# Designing a nanobody against a bacterial heme oxygenase

The site on this bacterial heme oxygenase posed a mixed chemical problem. Its helices presented aromatic and aliphatic side chains beside acids and lysines, so a binder had to cover nonpolar surface without stranding charged groups away from water or a partner.

Target sequence: MSTQENVIPFAQYLKENSRTTHDSVDELVMSVKPFDNPENYTRFLQLQAVFHKIVDGIYKDPALNEKIPGLAELARYDAVMLDLKDLNGSEKAIATPIPQPQGMEALGWLYCAEGSNVGAAFLFKDAQNKLGFTAEHGAHHLAPHADGRGKHWREFVEQLNGLGITGADQETALKGALDAFAFYKVLVREIFELPAAA

Starting nanobody: QVQLQESGGGLVQPGGSLRLSCAASGFTFGRYQMYWVRQAPEKGLEWVSTIDEDGTAMYYKDSVKGRFTVSRDNAKNTLYLQMNSLKPEDAAQYYCARLTVFPWANGYRGQGTQVTVSS

Here is the predicted structure of the unmutated complex.
């Protein structure tokens, strides 16, 4: 018997304990048809701009960058703003208060934001196939890193797992991840003007 | 809850054909776009094909256009990939996948099915 079987890496902990909420986000995003036309895509970019602005501060946190070298370079807010400019759009103000996650909660938000890079592979293909956008026009923030999505994700996960996060800190980070998920649904509903959740 | 199970892989000679299937459960299959992706040894995950919710729009990686056909049967919750004129470079583990915005479900994909093309 190995003590290794009793320890779940931090990234796996977040993954396994957040599965139950992701279907509702995916269904909501599918329902607003973000790639059906440029107008829907502009609203999707406005949603992405709000979300990536929140996490931009986390990516650029000096204390986190000491622990995860190169983290600030992974931020995608500037790329979202390039995409908005390409669509002749601008940021959209929302009525819902903007979360300001801190500490271990912010780490949960960071996991969600950086983890979205795998989903971005599918979204990038949708933007290309349905709207004709490219990594250089309209879909900058969805494009892969120069050295590939898989390599960046594996390196990020290794760095995240190496932080030694355990116990109550893991639970606090999980709450952050679940809050990010919940807020993303709020953004979809507000920016696409959908009814509030029943 | 979400489960995808690929099948139909195997060993074929160059020029041969295989038909892959993906059985879906745990979600409303007909409301989702579906994707085929593949991974060769020591390579990243590579997009192959996309099919819309109702099966009316299909998209393919350039290198497989004219050789591969994606289809779906929403009554059976099943996705298919017909692969014709197979080439050695098509050898990979093939996965079906469902859209996810946050990749904790990274793998709203199954365990995959191996396609081997050998002369």
């Amino acid at each position: 018997m190995s003590t290794q079987e009793n320890v779940i890496p931090f990234a796996q902990y977040l993954k396994e304990n957040s599965r139950t909420t992701h279907d509702s986000v995916d269904e909501l995003v599918m329902s607003v048809k973000p790639f059906d036309n440029p107008e829907n895509y502009t609203r999707f970019l406005q949603l992405q701009a709000v979300f990536h602005k929140i996490v931009d501060g986390i990516y650029k946190d000096p204390a986190l960058n000491e622990k995860i070298p190169g983290l600030a370079e992974l931020a995608r807010y500037d790329a979202v703003m390039l995409d908005l400019k390409d669509l002749n759009g601008s940021e959209k103000a929302i009525a819902t208060p903007i979360p300001q996650p801190q500490g271990m909660e912010a780490l949960g938000w960071l996991y969600c934001a950086e983890g979205s890079n795998v989903g971005a592979a599918f979204l990038f293909k949708d933007a290309q196939n349905k709207l004709g956008f490219t990594a250089e026009h309209g879909a900058h923030h969805l494009a892969p890193h120069a050295d590939g999505r898989g390599k960046h994700w594996r390196e990020f996960v290794e760095q995240l797992n190496g932080l030694g996060i355990t116990g109550a800190d893991q639970e606090t980070a999980l709450k952050g991840a679940l809050d990010a998920f919940a807020f993303y649904k709020v953004l979809v509903r507000e920016i696409f003007e959908l009814p509030a959740a029943a | 809850q979400v489960q995808l199970q690929e099948s139909g892989g195997g060993l074929v000679q160059p020029g041969g054909s295989l038909r892959l299937s993906c059985a879906a459960s745990g979600f409303t299959f007909g409301r989702y776009q579906m994707y085929w992706v593949r991974q060769a040894p020591e390579k990243g995950l590579e997009w192959v094909s996309t099919i819309d919710e109702d099966g009316t729009a299909m998209y393919y990686k350039d290198s497989v256009k004219g050789r591969f056909t994606v289809s779906r049967d929403n009554a059976k919750n099943t996705l298919y990939l017909q692969m014709n004129s197979l080439k050695p470079e098509d050898a990979a583990q093939y996965y079906c996948a469902r859209l996810t915005v946050f990749p904790w479900a990274n793998g709203y994909r199954g365990q995959g099915t191996q396609v081997t093309v050998s002369s």

All structures and binding effects were predicted by computation, not measured. Each variant was built on the parent sequence, the best design up to that point. Residues are numbered sequentially along each chain, not by an antibody scheme.

## Variant 1

R98N, V101L and F102S, all in CDR3, likely disfavored complex formation by a wide margin and were dropped. No reliable pose emerged. In the parent, Arg98 had paired with target Asp23 and Asp26, while Val101 and Phe102 met nonpolar side chains including target Val25, Val29 and Phe181. Removing both a charge and a ring plausibly undermined the loop's hold.

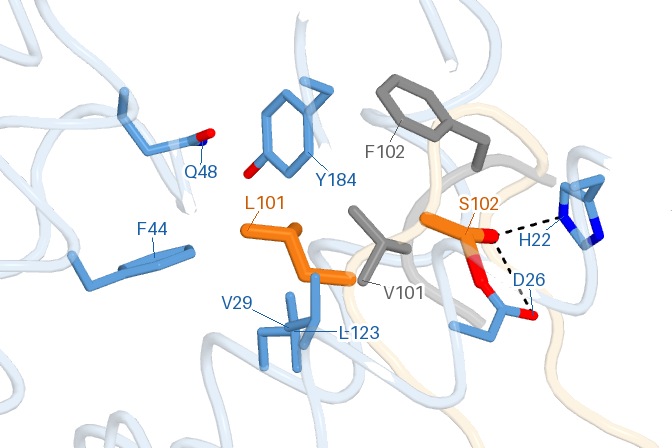
F102S and V101L near target Asp26, Val29 and Tyr184, with old side chains gray, new ones orange and target residues blue. In every panel, a dashed line is a polar contact in that particular model; only those that persist from model to model count as bonds in the text.

## Variant 2

The variant with E53R in CDR2 and P103L in CDR3 was compared with the parent. Its predicted binding was about equivalent, and the parent stayed. Arg53 replaced a salt bridge to target Lys33 with a like charge, while Leu103 gained a backbone hydrogen bond to target Gly115. These effects may have canceled, or both been small.

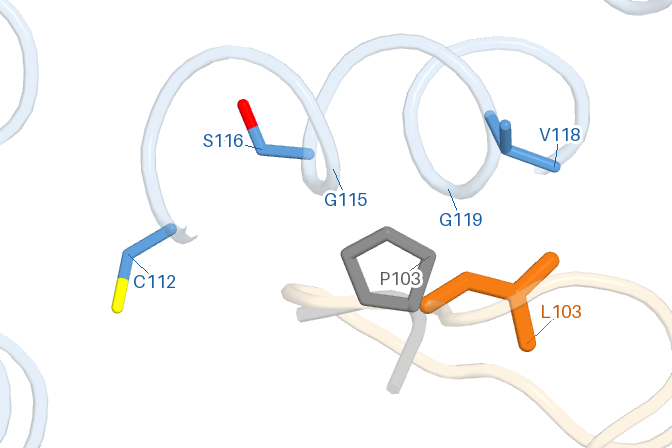
P103L beside target Gly115, Ser116 and Val118.

## Variant 3

Y35A in CDR1, with T50L and D52N in CDR2, made predicted binding far weaker and was discarded. The complex could not be modeled confidently. Tyr35 had rested on target Phe122 and hydrogen-bonded to Asp126, whereas Thr50 and Asp52 had made little or no contact, so the missing tyrosine was the likeliest cause.

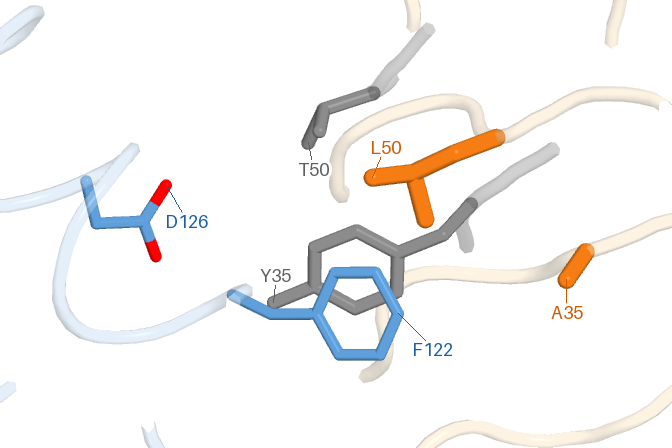
Y35A and T50L near target Phe122 and Asp126.

## Variant 4

Bearing D52Y in CDR2 and L99Y and P103T in CDR3, the binder was predicted to bind less strongly, so the parent stood. Tyr52 gained a hydrogen bond to target Lys130, and Tyr99 kept the leucine's partners. Thr103 bonded to the backbone of target Gly115 but gave up proline's packing against Ser116 and Val118. The new polar contacts apparently did not repay what was lost.

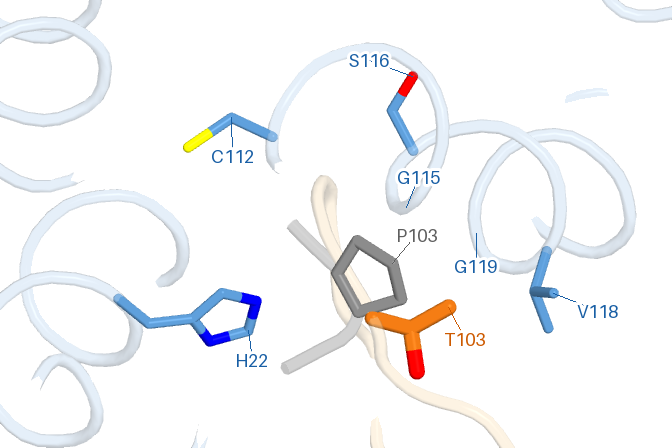
P103T beside target Gly115, Ser116 and Val118.

## Variant 5

With Y32H, Y59T and R98Y, one in each CDR, the modeled binder held the target far less firmly and was set aside. It had no dependable pose. The mutations removed tyrosines that had lain against target Met30 and Lys130, along with the arginine facing Asp23 and Asp26. Any of these losses could have mattered.

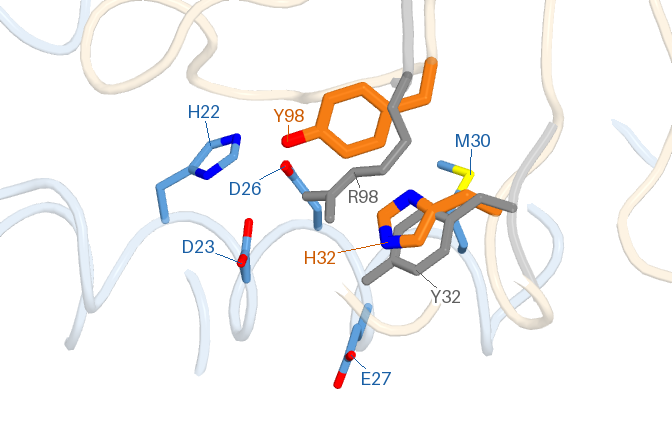
Y32H and R98Y near target Asp23, Asp26, Glu27 and Met30.

## Variant 6

Once Y32F in CDR1 and W104F in CDR3 were introduced, binding was expected to increase, and this variant became the parent sequence. Phe32, lacking the hydroxyl, added target Asp26 to its packing against Glu27 and Met30. Phe104 only grazed target Lys15, but binder Pro103 took over the tryptophan's contacts with Tyr111 and Cys112. The smaller ring may have let the loop reseat, though neither mutation was tested alone.

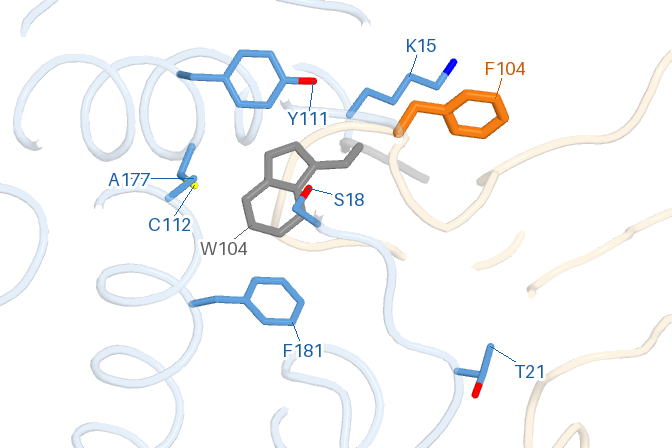
W104F among target Lys15, Tyr111, Cys112 and Phe181.

## Variant 7

F27N and F32K in CDR1, with F104D in CDR3, likely disfavored complex formation and were not kept. Position 27 made no lasting contact either way. Asp104 formed a salt bridge with target Lys15, but Lys32 lost the ring's packing and scarcely reached target Glu27. The new ion pair seemingly could not offset that loss.

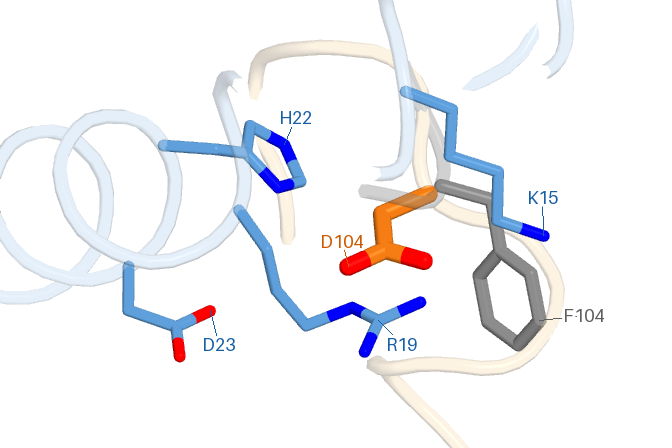
F104D near target Lys15, Arg19 and His22.

## Variant 8

The variant with E53W in CDR2 and R98Y in CDR3 was set against the parent. Its computed binding was far worse, and it was dropped. Glu53 had formed a salt bridge with target Lys33, and Arg98 with Asp26, while the aromatic replacements hardly met the target. Since reversing the charge at 53 had been tolerated in variant 2, suspicion fell mainly on losing Arg98.

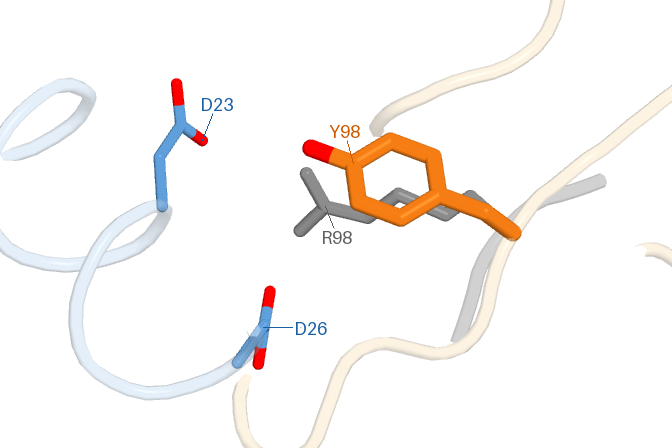
R98Y opposite target Asp23 and Asp26.

## Variant 9

E53P in CDR2, with P103D and N106G in CDR3, made predicted binding essentially no different, and the parent was retained. Pro53 forfeited the salt bridge to target Lys33, and position 106 stayed out of contact. Asp103 gained a backbone hydrogen bond to target Gly115 and exchanged packing against Tyr111, Cys112 and Trp153 for Val118 and Gly119. Gains and losses appeared to balance.

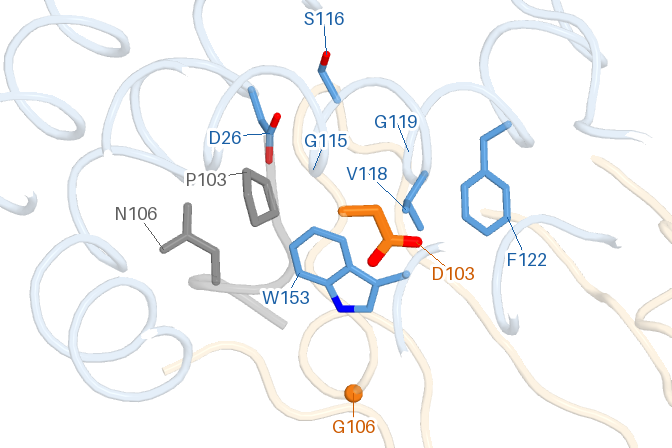
P103D and N106G with target Gly115, Val118, Gly119 and Trp153.

## Variant 10

Bearing R31S in CDR1 and F102R in CDR3, the binder was predicted to bind less strongly and was not carried forward. Ser31 lost a salt bridge to target Glu27. Arg102 left the phenylalanine's hydrophobic pocket and lay against target His22, near the like charge of Arg19, probably because burying a charge in that pocket was too costly.

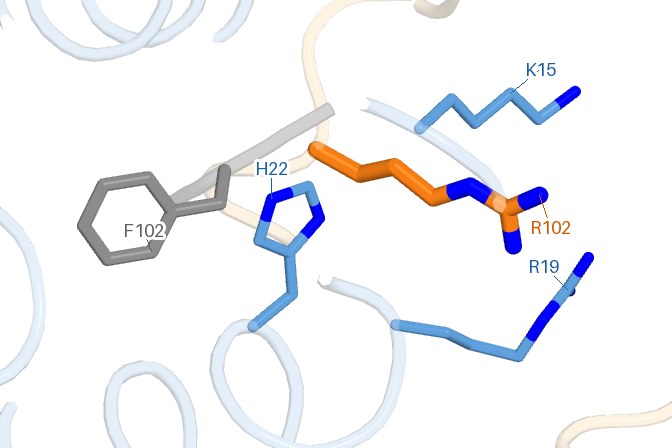
F102R near target Lys15, Arg19 and His22, with the old binder laid onto the new pose.

## Variant 11

With V101A and Y108F in CDR3, the modeled binder held the target much less firmly, and the parent remained. Ala101 kept the backbone hydrogen bond to target Asp26 but no longer reached Val29 or Tyr184. Phe108 gained contact with target Phe122. This suggested that valine's branched side chain mattered in addition to its backbone, although Y108F could have contributed.

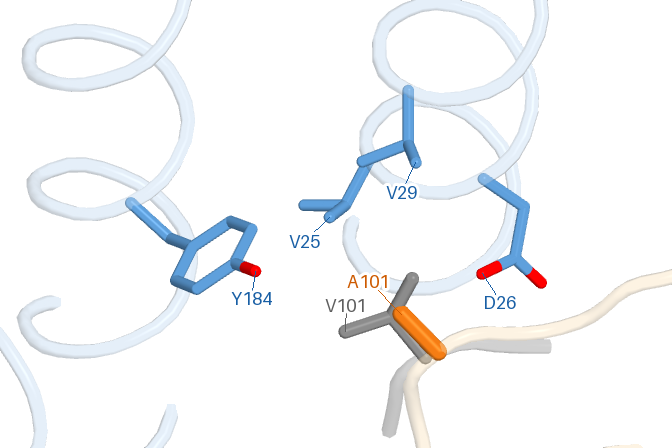
V101A among target Val25, Asp26, Val29 and Tyr184.

## Variant 12

Once Y59N in CDR2 and V101G in CDR3 were made, binding was expected to fall sharply, and both were discarded. No trustworthy pose was found. Tyr59 had covered target Asn129 and Lys130. Glycine at 101 removed the side chain that met target Val29 and Tyr184, and may also have loosened the loop.

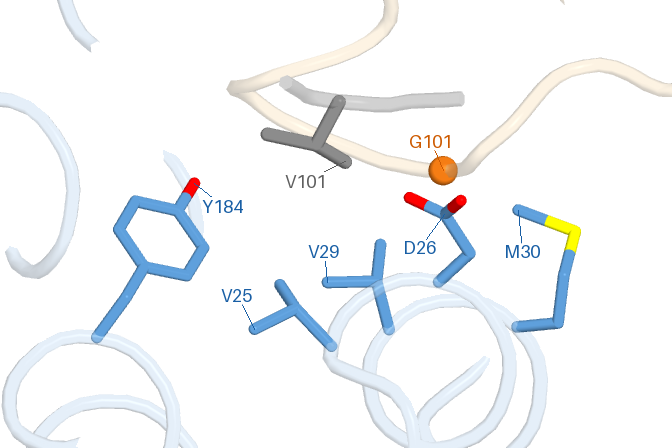
V101G near target Val29 and Tyr184, with the variant laid onto the earlier design's pose.

## Variant 13

P103D and A105G in CDR3 likely favored complex formation, and both entered the parent sequence. Asp103 traded much of proline's packing for a backbone hydrogen bond to target Gly115 and contact with Val118. Gly105 only brushed the target, but neighboring Phe104 gained a backbone hydrogen bond to target Lys15 and packing against Gly115. Variant 9 had included P103D without a net gain, so glycine's flexibility may have helped the loop settle.

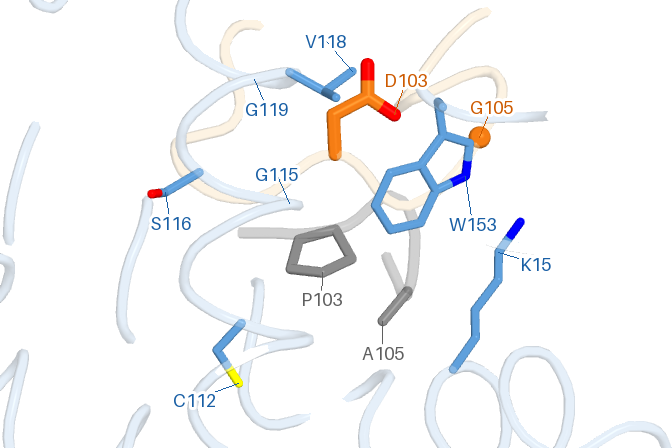
P103D and A105G with target Lys15, Gly115, Val118 and Trp153.

## Variant 14

The variant with F102W and F104W in CDR3 was weighed against the parent. Its predicted binding was far worse, and both phenylalanines stayed. Trp102 still contacted the pocket broadly, but Trp104 lost the backbone hydrogen bonds to target Lys15 and Trp153, and binder Val101 came away from Val25 and Tyr184. The larger rings probably crowded the loop out of position.

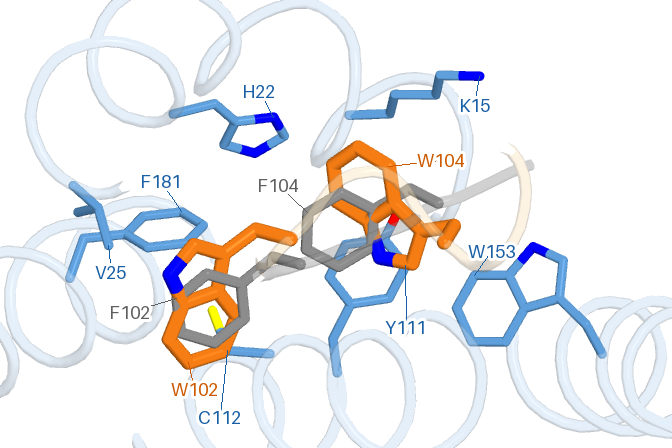
F102W and F104W among target Lys15, Val25, Trp153 and Phe181.

## Variant 15

Q33N, M58T and T100S, in CDR1, CDR2 and CDR3 respectively, made predicted binding stronger and gave the new parent sequence. Asn33 kept a hydrogen bond to target Asp126, lost that to Lys130 and packed against Met30. Ser100 gave up a hydrogen bond to target Asp26, and position 58 remained out of contact. Elsewhere, binder Gln1 reached target Arg19 and binder Tyr108 bonded to His22. These mixed changes did not clearly explain the gain.

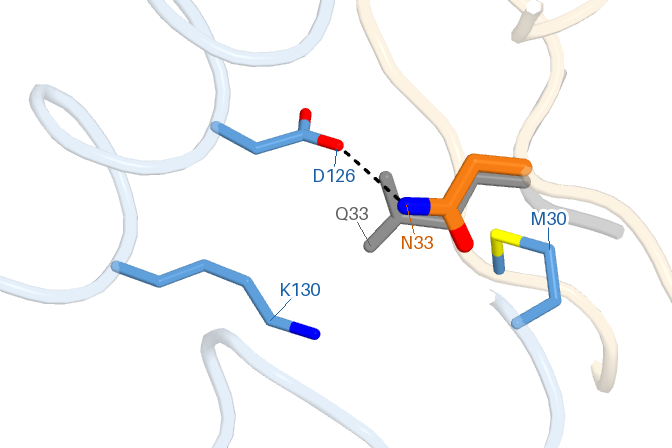
Q33N near target Met30, Asp126 and Lys130.

## Variant 16

Bearing V101N and D103F in CDR3, the binder was predicted to bind far less strongly, and the parent was kept. Its placement on the target was uncertain. A polar amide plausibly suited target Val29 and Tyr184 less than valine had, and a bulky ring may have fitted poorly where Asp103 had approached target Gly115.

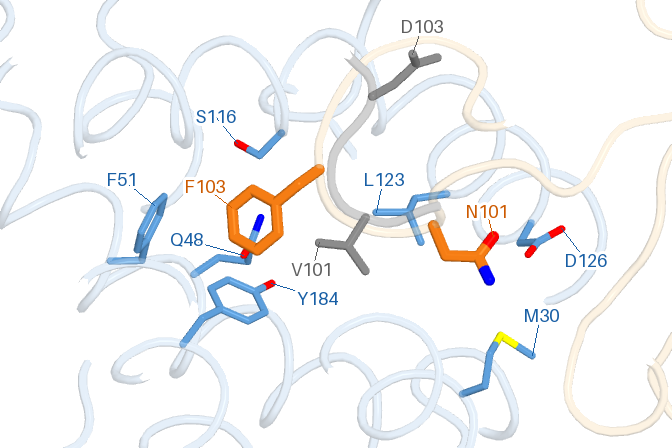
D103F and V101N near target Phe51, Ser116 and Tyr184, with the variant laid onto the earlier design's pose.

## Variant 17

With F32R in CDR1 and F104W in CDR3, the modeled binder held the target far less firmly and was dropped. Trp104 retained most of the phenylalanine's contacts but lost the hydrogen bond to target Trp153. Arg32 only skimmed the surface that Phe32 had covered, and binder Arg31 and Asn33 lost contact with target Glu27 and Met30, respectively. Disruption of CDR1 probably contributed.

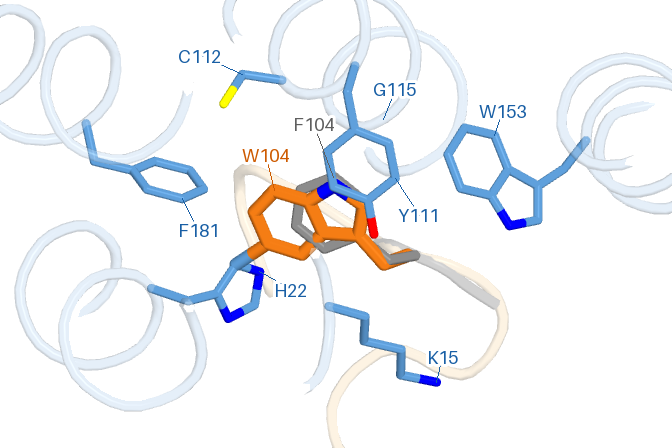
F104W among target Lys15, Tyr111, Trp153 and Phe181.

## Variant 18

Once F32L and Y35M in CDR1 and F104I in CDR3 were introduced, binding was expected to decrease greatly, so the parent stood. Leu32 retained only target Met30, and Met35 lost the hydrogen bond to Asp126. Ile104 lost its backbone hydrogen bonds and touched only target Lys15 and Tyr111. Hydrophobicity alone apparently could not replace the broad aromatic rings.

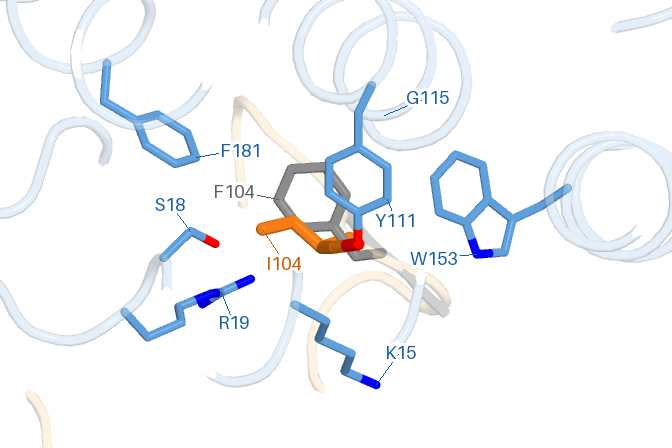
F104I near target Lys15, Tyr111, Trp153 and Phe181.

## The final design

Variant 15 was the best overall, carrying Y32F, Q33N, M58T, T100S, P103D, W104F and A105G. It was predicted to bind far better than the starting nanobody, with a confidently modeled interface.

Final sequence: QVQLQESGGGLVQPGGSLRLSCAASGFTFGRFNMYWVRQAPEKGLEWVSTIDEDGTATYYKDSVKGRFTVSRDNAKNTLYLQMNSLKPEDAAQYYCARLSVFDFGNGYRGQGTQVTVSS

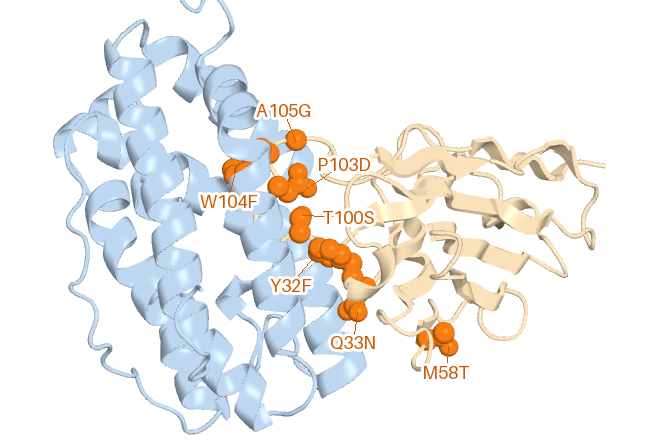
The final complex, with the target pale blue, the binder pale orange and side chains that differ from the start as orange spheres.

## What this target wanted from a binder

Mutations always came in groups, so preferences at single positions remained inferences. The predictions favored an interface carried by CDR3, with Val101 against target Val29 and Tyr184, Phe102 in the pocket around target Val25 and Phe181, and Phe104 beside target Tyr111 and Trp153. They also favored a positive Arg98 opposite target Asp23 and Asp26, and Asp103 together with Gly105, which accompanied backbone hydrogen bonding to target Gly115 and Lys15.

In CDR1, the predictions favored Phe32 over target Glu27 and Met30, and Tyr35, whose ring and hydroxyl suited target Phe122 and Asp126. Asn33, Thr58 and Ser100 were favored as a set, while the salt bridge from binder position 53 appeared dispensable.

The changes to avoid, on these predictions, were a smaller or polar residue at binder position 101, a polar or charged one at 102, tryptophan at 102 or 104, loss of the charge at 98, and loss of the aromatic ring at 32, 35 or 104.